# A nanobody against a Vibrionaceae universal stress protein

The target is a universal stress protein from Vibrionaceae.

Target sequence: MTYQHILVAVDLSEDSHILVGKGAALAEKLGAKLSLIHIDTNYAELYTGLIDINMAEAQYRMADHAQEQLQDLAKKANYPVTHTFVGSGDLSDEICNTIKQSDVDLMICGHHQDFWSKILSSTKQLINHTPVDLLMVPLH

Starting nanobody, numbered sequentially: EVQLVESGGGLVQAGGSLRLSCAASGSISGVKLAGWYRQAPGKQRVVVASINSDGRTAYSNSVKGRFTISRDNAKNTVYLQMNSLKPEDTAVYYCWLLYYSGFWYWGQGTQVTVSS

Predicted structure:
């Protein structure tokens, strides 16, 4: 039928509002839910066997800052945002898990994001279990 | 999606105790790292306690020896036992979880006020 849940993947660059604006406009026309996701692929992984309050603080501050930026984008969307997600690590695994758990049926991304090959490799799993359409937006 | 709800805050006199609870709407067995941070009026947010999946804990110097973080996977809850409370401990306390999937979740906070 039509899309029910749209997920916009942003890198929190200045062009992120373009993606969110397109996602919000489409969600409004379709009566769909809108969610935002940011995944930081550059952060150092926390070690479970070595705990350091200063490392925990640094990782927390990065994630908290990203969440604030997503919430600011959500406020400017002029359409309700159902969820904002912050993740760290491999983009393909985290997007796939989010799609499966949230019943997302459309994902919106910018076409110049550097990790497209990982997203495409995850599509095989999605085709077998939960198909998702992908909308690529050119960002200059 | 996981939602976190903090409880157990309130007003307490100096030297008293409170136990904060952070109830997750889903399983916490996949949590890599959990913690509590606080924000006092006019101050930056600071992490005061953390606990990893193996049960190892870390504390800021300001709370070490007075606060104890723990987790109960069966109840999907993370706790912060706060003893020997001081007026300097007055803040909004927030829990957070980092899952092995890489996803972070935050609560809405609970107010702790320690009067002299």
């Amino acid at each position: 039928m039509t899309y029910q849940h749209i997920l916009v993947a942003v890198d929190l660059s200045e062009d992120s509002h373009i993606l969110v604006g397109k996602g919000a406009a489409l969600a409004e026309k379709l009566g769909a839910k809108l969610s935002l996701i940011h995944i930081d692929t550059n952060y150092a992984e926390l070690y479970t066997g070595l705990i350091d309050i200063n490392m925990a603080e640094a990782q927390y501050r990065m994630a908290d800052h990203a969440q604030e930026q997503l919430q600011d984008l959500a406020k400017k969307a002029n359409y309700p945002v159902t969820h904002t997600f912050v993740g760290s690590g491999d983009l393909s695994d985290e997007i796939c898990n989010t799609i499966k758990q949230s019943d997302v049926d459309l994902m919106i991304c910018g076409h110049h994001q550097d990790f497209w090959s990982k997203i495409l490799s995850s599509t095989k799993q999605l085709i077998n279990h939960t198909p998702v359409d992908l909308l690529m937006v050119p960002l200059h | 999606e996981v939602q976190l709800v903090e409880s157990g805050g309130g007003l307490v006199q100096a030297g008293g105790s409170l136990r904060l609870s952070c109830a997750a709407s889903g399983s916490i067995s996949g949590v890599k790292l959990a913690g509590w941070y606080r924000q006092a009026p006019g101050k930056q947010r600071v992490v005061v306690a953390s606990i990893n999946s193996d049960g190892r804990t870390a504390y800021s110097n300001s709370v070490k020896g007075r606060f104890t973080i723990s987790r109960d996977n069966a109840k999907n809850t993370v706790y912060l036992q706060m003893n020997s409370l001081k007026p300097e401990d007055t803040a909004v306390y927030y829990c957070w979880l980092l899952y092995y999937s890489g996803f972070w979740y935050w609560g809405q906070g609970t107010q702790v006020t320690v009067s002299s």

All structures and changes in binding described here are predicted, not measured.

## The CDR loops

The first design swaps S to G at position 50, in the binder's CDR2. Predicted binding to the target is lower. Neither this design nor the starting one has a reliably modelled pose, so contacts cannot explain the drop.

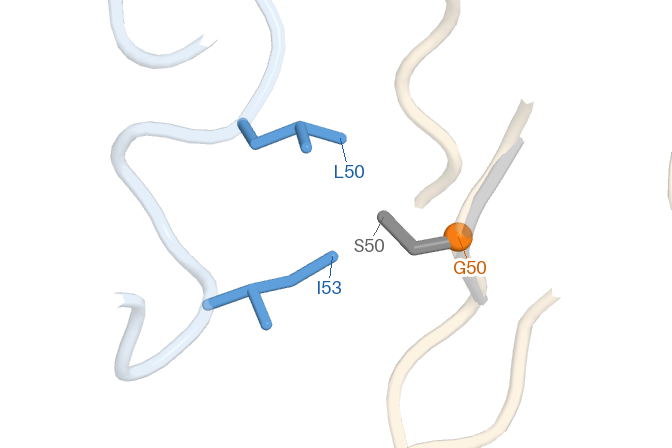
S to G at position 50 near target L50 and I53, with the old binder overlaid on the new pose (old side chain gray, new orange, target blue). In every panel, a dashed line is a polar contact in that particular model; only those that persist from model to model count as bonds in the text.

The next design swaps L to I at position 33 in CDR1, with L to P at 98, Y to I at 100 and F to L at 103 in CDR3. The predicted change in binding is a decrease. The pose remains uncertain, and no single swap can be blamed.

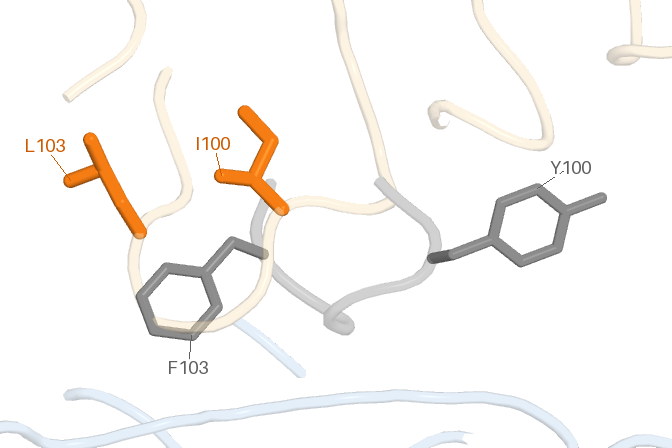
F to L at position 103 and Y to I at 100, with the old binder overlaid on the new pose and no target residue close enough to draw.

Taken alone, L to P at position 98 is predicted to reduce affinity. Proline restricts the backbone and might distort CDR3, but there is no dependable pose to support this.

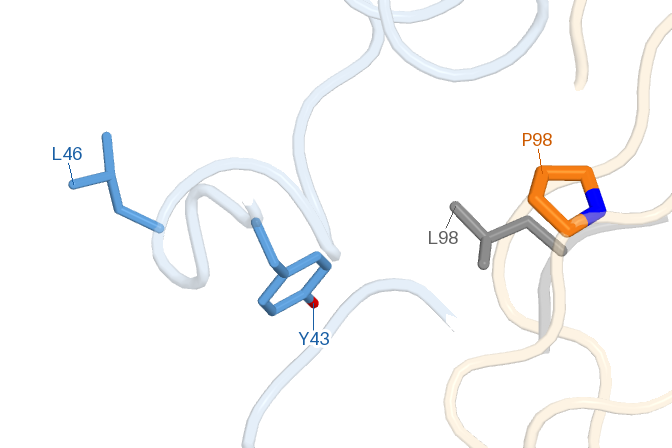
L to P at position 98, with target Y43 and L46.

A CDR2 design combines I to L at position 51, D to E at 54 and Y to N at 59. It is predicted to perform about on par with the parent sequence, still the starting nanobody, and is not kept. Binder L51 grazes target I51, binder N59 grazes target I53, and binder E54 finds no lasting partner.

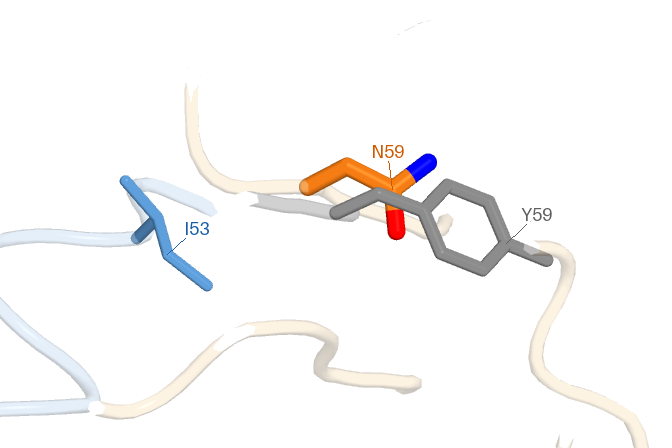
Y to N at position 59, with target I53.

With S to D at position 50, predicted recognition of the target is poorer. Removing the side chain and adding a charge have both been unfavorable here, though the unresolved pose leaves the cause open.

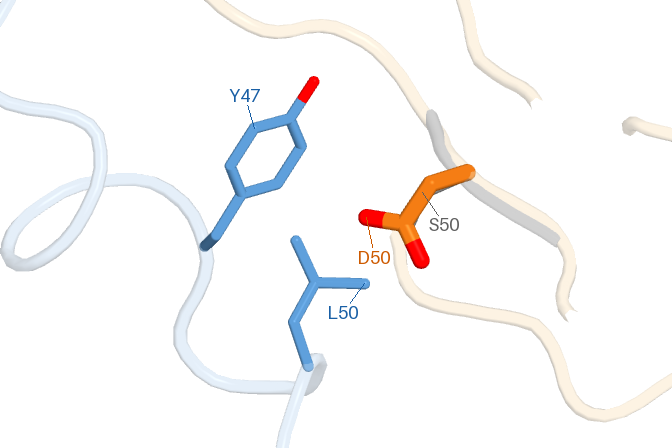
S to D at position 50 near target Y47 and L50, with the old binder overlaid on the new pose.

Upon swapping F to T at position 103, the complex is expected to form less readily. A large aromatic ring gives way to a small polar group, but again no trustworthy contacts explain the result.

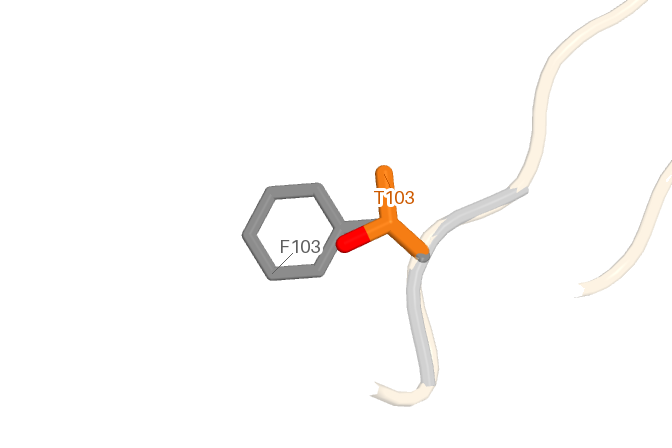
F to T at position 103, with the old binder overlaid on the new pose and no target residue close enough to draw.

For L to N at position 98, predicted binding is higher, and this design becomes the parent sequence. Binder N98 makes no persistent contact with the target, so the benefit may be indirect, perhaps through the shape of CDR3.

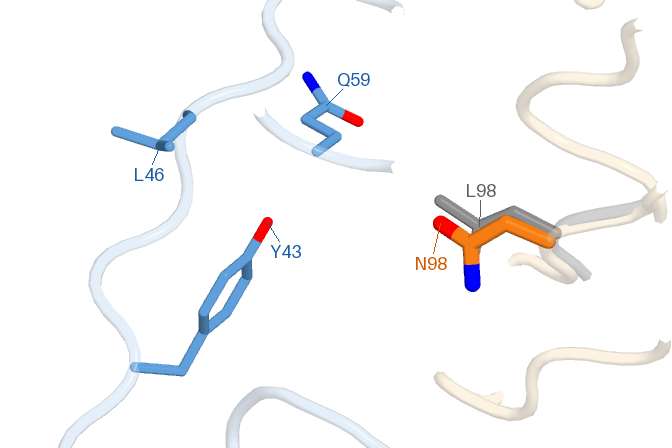
L to N at position 98, with target Y43, L46 and Q59.

The next design swaps N to I at position 52, Y to L at 59 and S to A at 101. Computed binding decreases. Binder I52 rests against target Y47 and I51, where asparagine only skimmed G49 and I51. Binder A101 lies closer against target E94 than serine did, and position 59 still just brushes target I53. The added packing does not explain the loss.

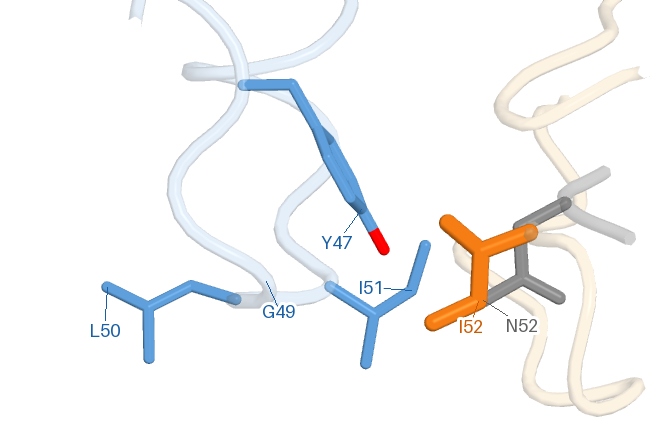
N to I at position 52, with target Y47, G49, L50 and I51.

## Around target Y60 and the nearby strand

Swapping W to I at position 96, at the base of CDR3, is predicted to enhance affinity and is carried forward. Both side chains touch target Y60, but the surroundings change. Binder L33 shifts from target A56 to Y60, binder Y37 loses contact with that ring, and the backbones of binder A34 and G35 gain hydrogen bonds to it. The smaller side chain may leave the tyrosine room to settle against CDR1.

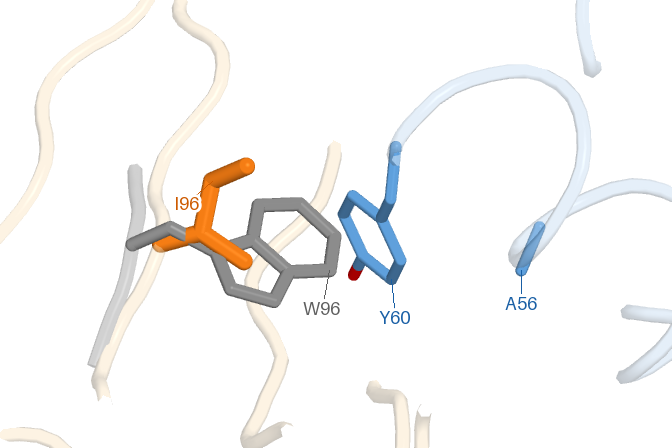
W to I at position 96, with target A56 and Y60.

A design with G to W at position 35, S to F at 50, A to V at 58 and W to L at 104 is predicted to perform worse than the parent sequence. The pose shifts. Binder W35, F50 and V58 find new packing across target residues 51 to 60, but the hydrogen bonds to target Y60 from binder positions 34, 35 and 50 disappear.

Binder L104 keeps the backbone pairing with target V86, yet loses tryptophan's reach to target Q59, Y60 and A63 and its hydrogen bond to S88. These losses may outweigh the gains, though no swap is isolated.

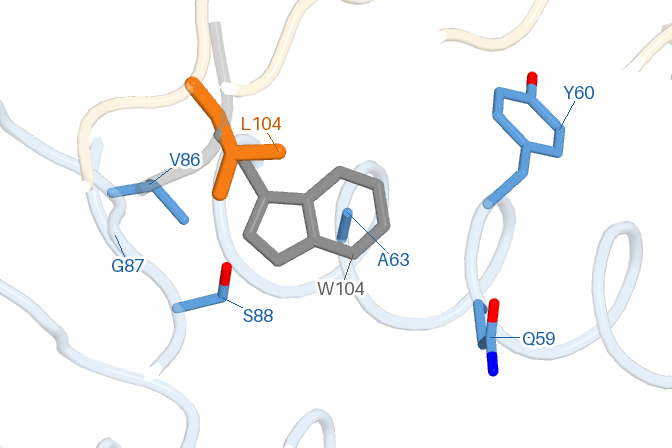
W to L at position 104, with target Q59, Y60, A63, V86, G87 and S88.

With K to R at position 32, L to I at 33 and S to H at 101, predicted recognition improves, and all three swaps enter the parent sequence. Binder R32 hydrogen-bonds to target Q59, where lysine had no stable partner. Binder I33 touches target A56 as well as Y60. Position 101 leaves target E94 to lie against D90 and hydrogen-bond to its backbone. The new polar links plausibly help, but the credit is shared.

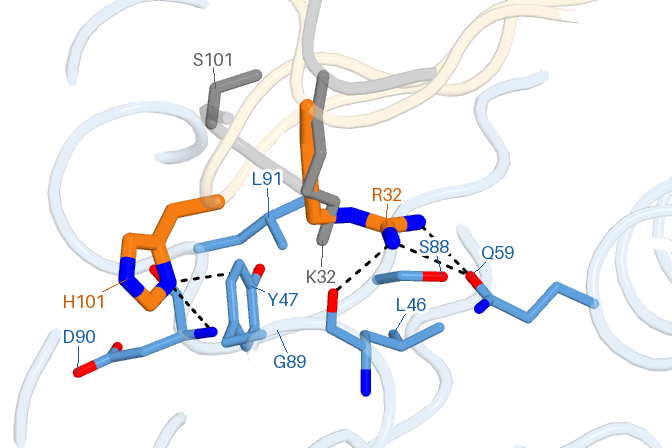
S to H at position 101 and K to R at 32, with target residues including Q59 and D90.

## Binder position 103 and the contacts along the target helix

Upon swapping F to Y at position 103, the complex is expected to form far less readily. Binder F103 sits among target I37, F85, L91 and E94, a largely hydrophobic pocket, whereas the variant has no reliable pose. The added hydroxyl may be hard to accommodate with the binder seated as it is in this parent sequence.

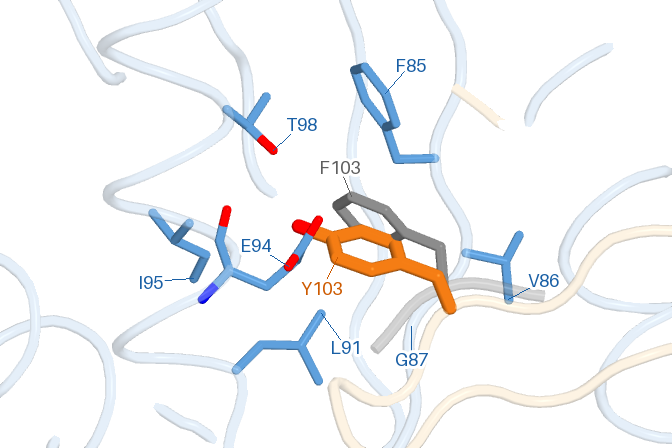
F to Y at position 103, overlaid on the earlier pose with target residues including F85, L91, E94 and T98.

For A to Y at position 34, predicted binding is much lower. The backbone hydrogen bond to target Y60 is lost, and the new ring hardly reaches that residue. Binder I33, S50 and W104 also lose packing against target A56, Y60 and M62 respectively, although binder F103 gains target T98. Bulk here probably disturbs the seating of CDR1.

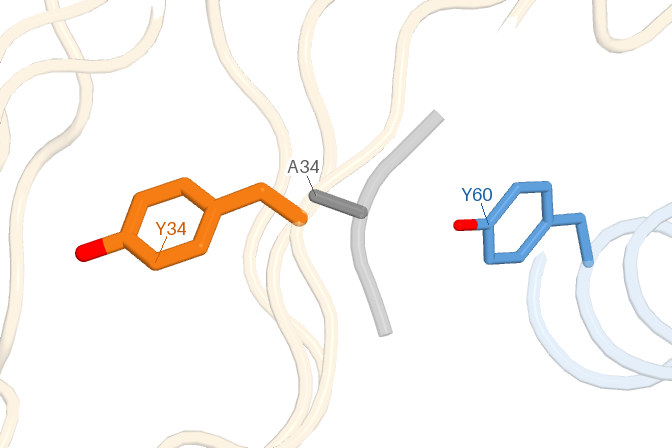
A to Y at position 34, with target Y60.

The next design swaps Y to R at position 59, I to L at 96 and F to W at 103. Computed binding decreases sharply, and the pose becomes uncertain. Tryptophan may be too large for the pocket beside target F85, but reshaping the contact between binder position 96 and target Y60 could also matter.

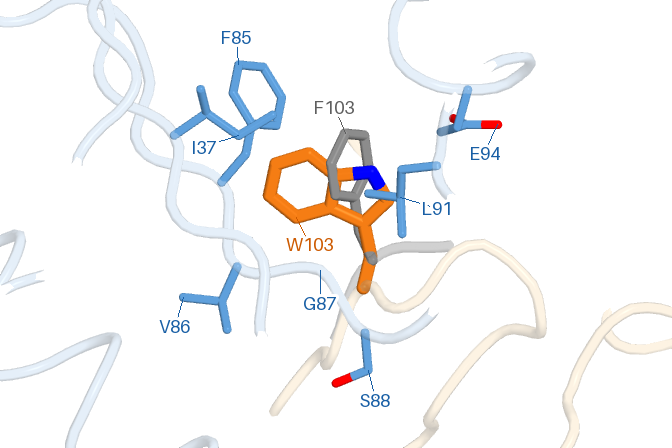
F to W at position 103, overlaid on the earlier pose with target residues including I37, F85, L91 and E94.

Together, A to K at position 34, A to S at 58 and N to R at 98 are predicted to reduce affinity greatly, leaving no dependable pose. Position 34 again receives a large side chain, and a hydroxyl is added where binder A58 met target I51, D52 and I53. Either could contribute, as could the charge at 98.

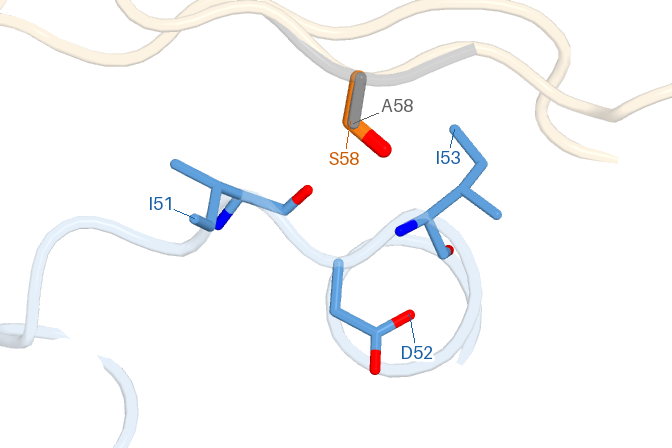
A to S at position 58, overlaid on the earlier pose with target I51, D52 and I53.

A design with R to K at position 56, I to Q at 96, Y to S at 100 and F to S at 103 is predicted to perform far worse than the parent sequence. Its pose is unresolved. Polar groups replace the hydrophobic side chains that met target Y60 and the F85 pocket, a likely cost. Binder R56 had also touched target I51, while Y100 had no lasting contact.

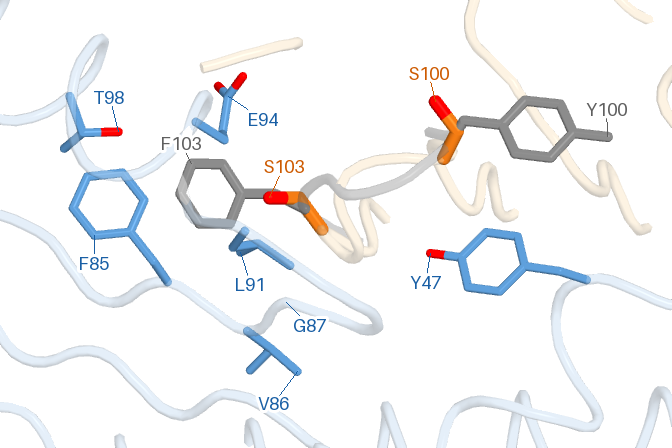
F to S at position 103 and Y to S at 100, overlaid on the earlier pose with target residues including Y47, F85, L91 and E94.

With G to I at position 35, R to S at 56, I to M at 96 and F to Y at 103, predicted recognition improves, and this becomes the parent sequence. Binder Y103 retains phenylalanine's pocket contacts and adds a hydrogen bond to target T98. Binder M96 reaches target A63 as well as Y60. Binder I35 only brushes target A56 and Y60, and binder S56 grazes target L50.

Binder I33 and A34 release target A56 and Y60, which framework residues take up: Y37 and R45 meet Y60, and V47 meets A56. This reseating may be why a tyrosine that was so costly alone is now accommodated.

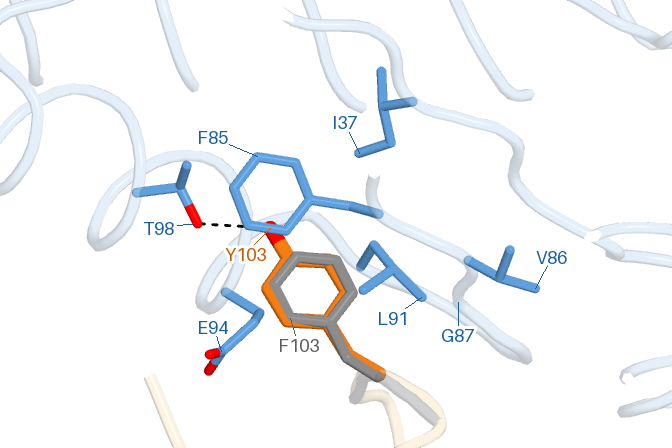
F to Y at position 103, with target residues including I37, F85, L91, E94 and T98.

Upon swapping I to G at position 35, the complex is expected to form far less readily, and the pose is no longer reliable. Binder I35 therefore matters in this background despite its slight contact with the target. It may support the neighboring side chains or the seating that suits binder Y103.

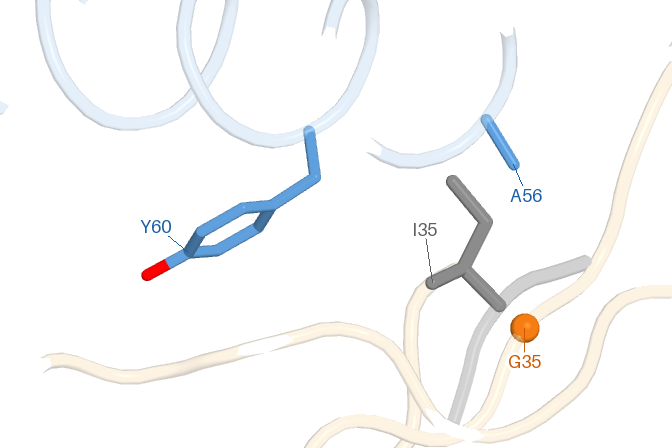
I to G at position 35, overlaid on the earlier pose with target A56 and Y60.

## What the target asks of a binder

The best design carries R32, I33, I35, S56, M96, N98, H101 and Y103. It has a confidently modelled interface and is predicted to bind far better than the starting nanobody.

Final sequence: EVQLVESGGGLVQAGGSLRLSCAASGSISGVRIAIWYRQAPGKQRVVVASINSDGSTAYSNSVKGRFTISRDNAKNTVYLQMNSLKPEDTAVYYCMLNYYHGYWYWGQGTQVTVSS

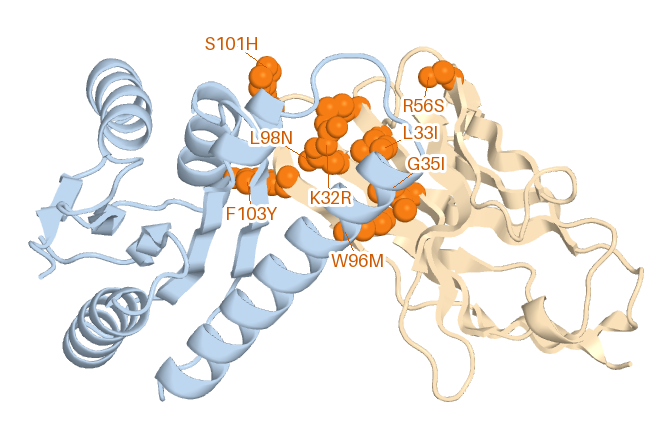
The whole final complex, with the target pale blue, the binder pale orange and side chains that differ from the start as orange spheres.

The predictions favor hydrophobic cover for the target helix around Y60, supplied by binder Y37, V47 and M96, with I35 alongside. Binder A58 and I33 meet the adjoining target residues 51 to 53. Polar partners line the edges: binder R32 bonds to target Q59, R45 forms salt bridges with target D64 and E68, and H101 bonds to the backbone of target D90.

In CDR3, they favor an aromatic residue at 103 for the pocket of target I37, F85, L91 and E94, and tryptophan at 104 to bridge helix and strand. The backbones of binder G102 and W104 pair with target S88 and V86, while framework W106 covers target A63, Q67 and V86. Asparagine is preferred to leucine or proline at 98.

The predictions disfavor bulk at binder position 34, glycine or aspartate at 50, and small polar residues at 103. Tyrosine at 103 is favored only in company, so it is best kept with I35 and the swaps that arrived with it.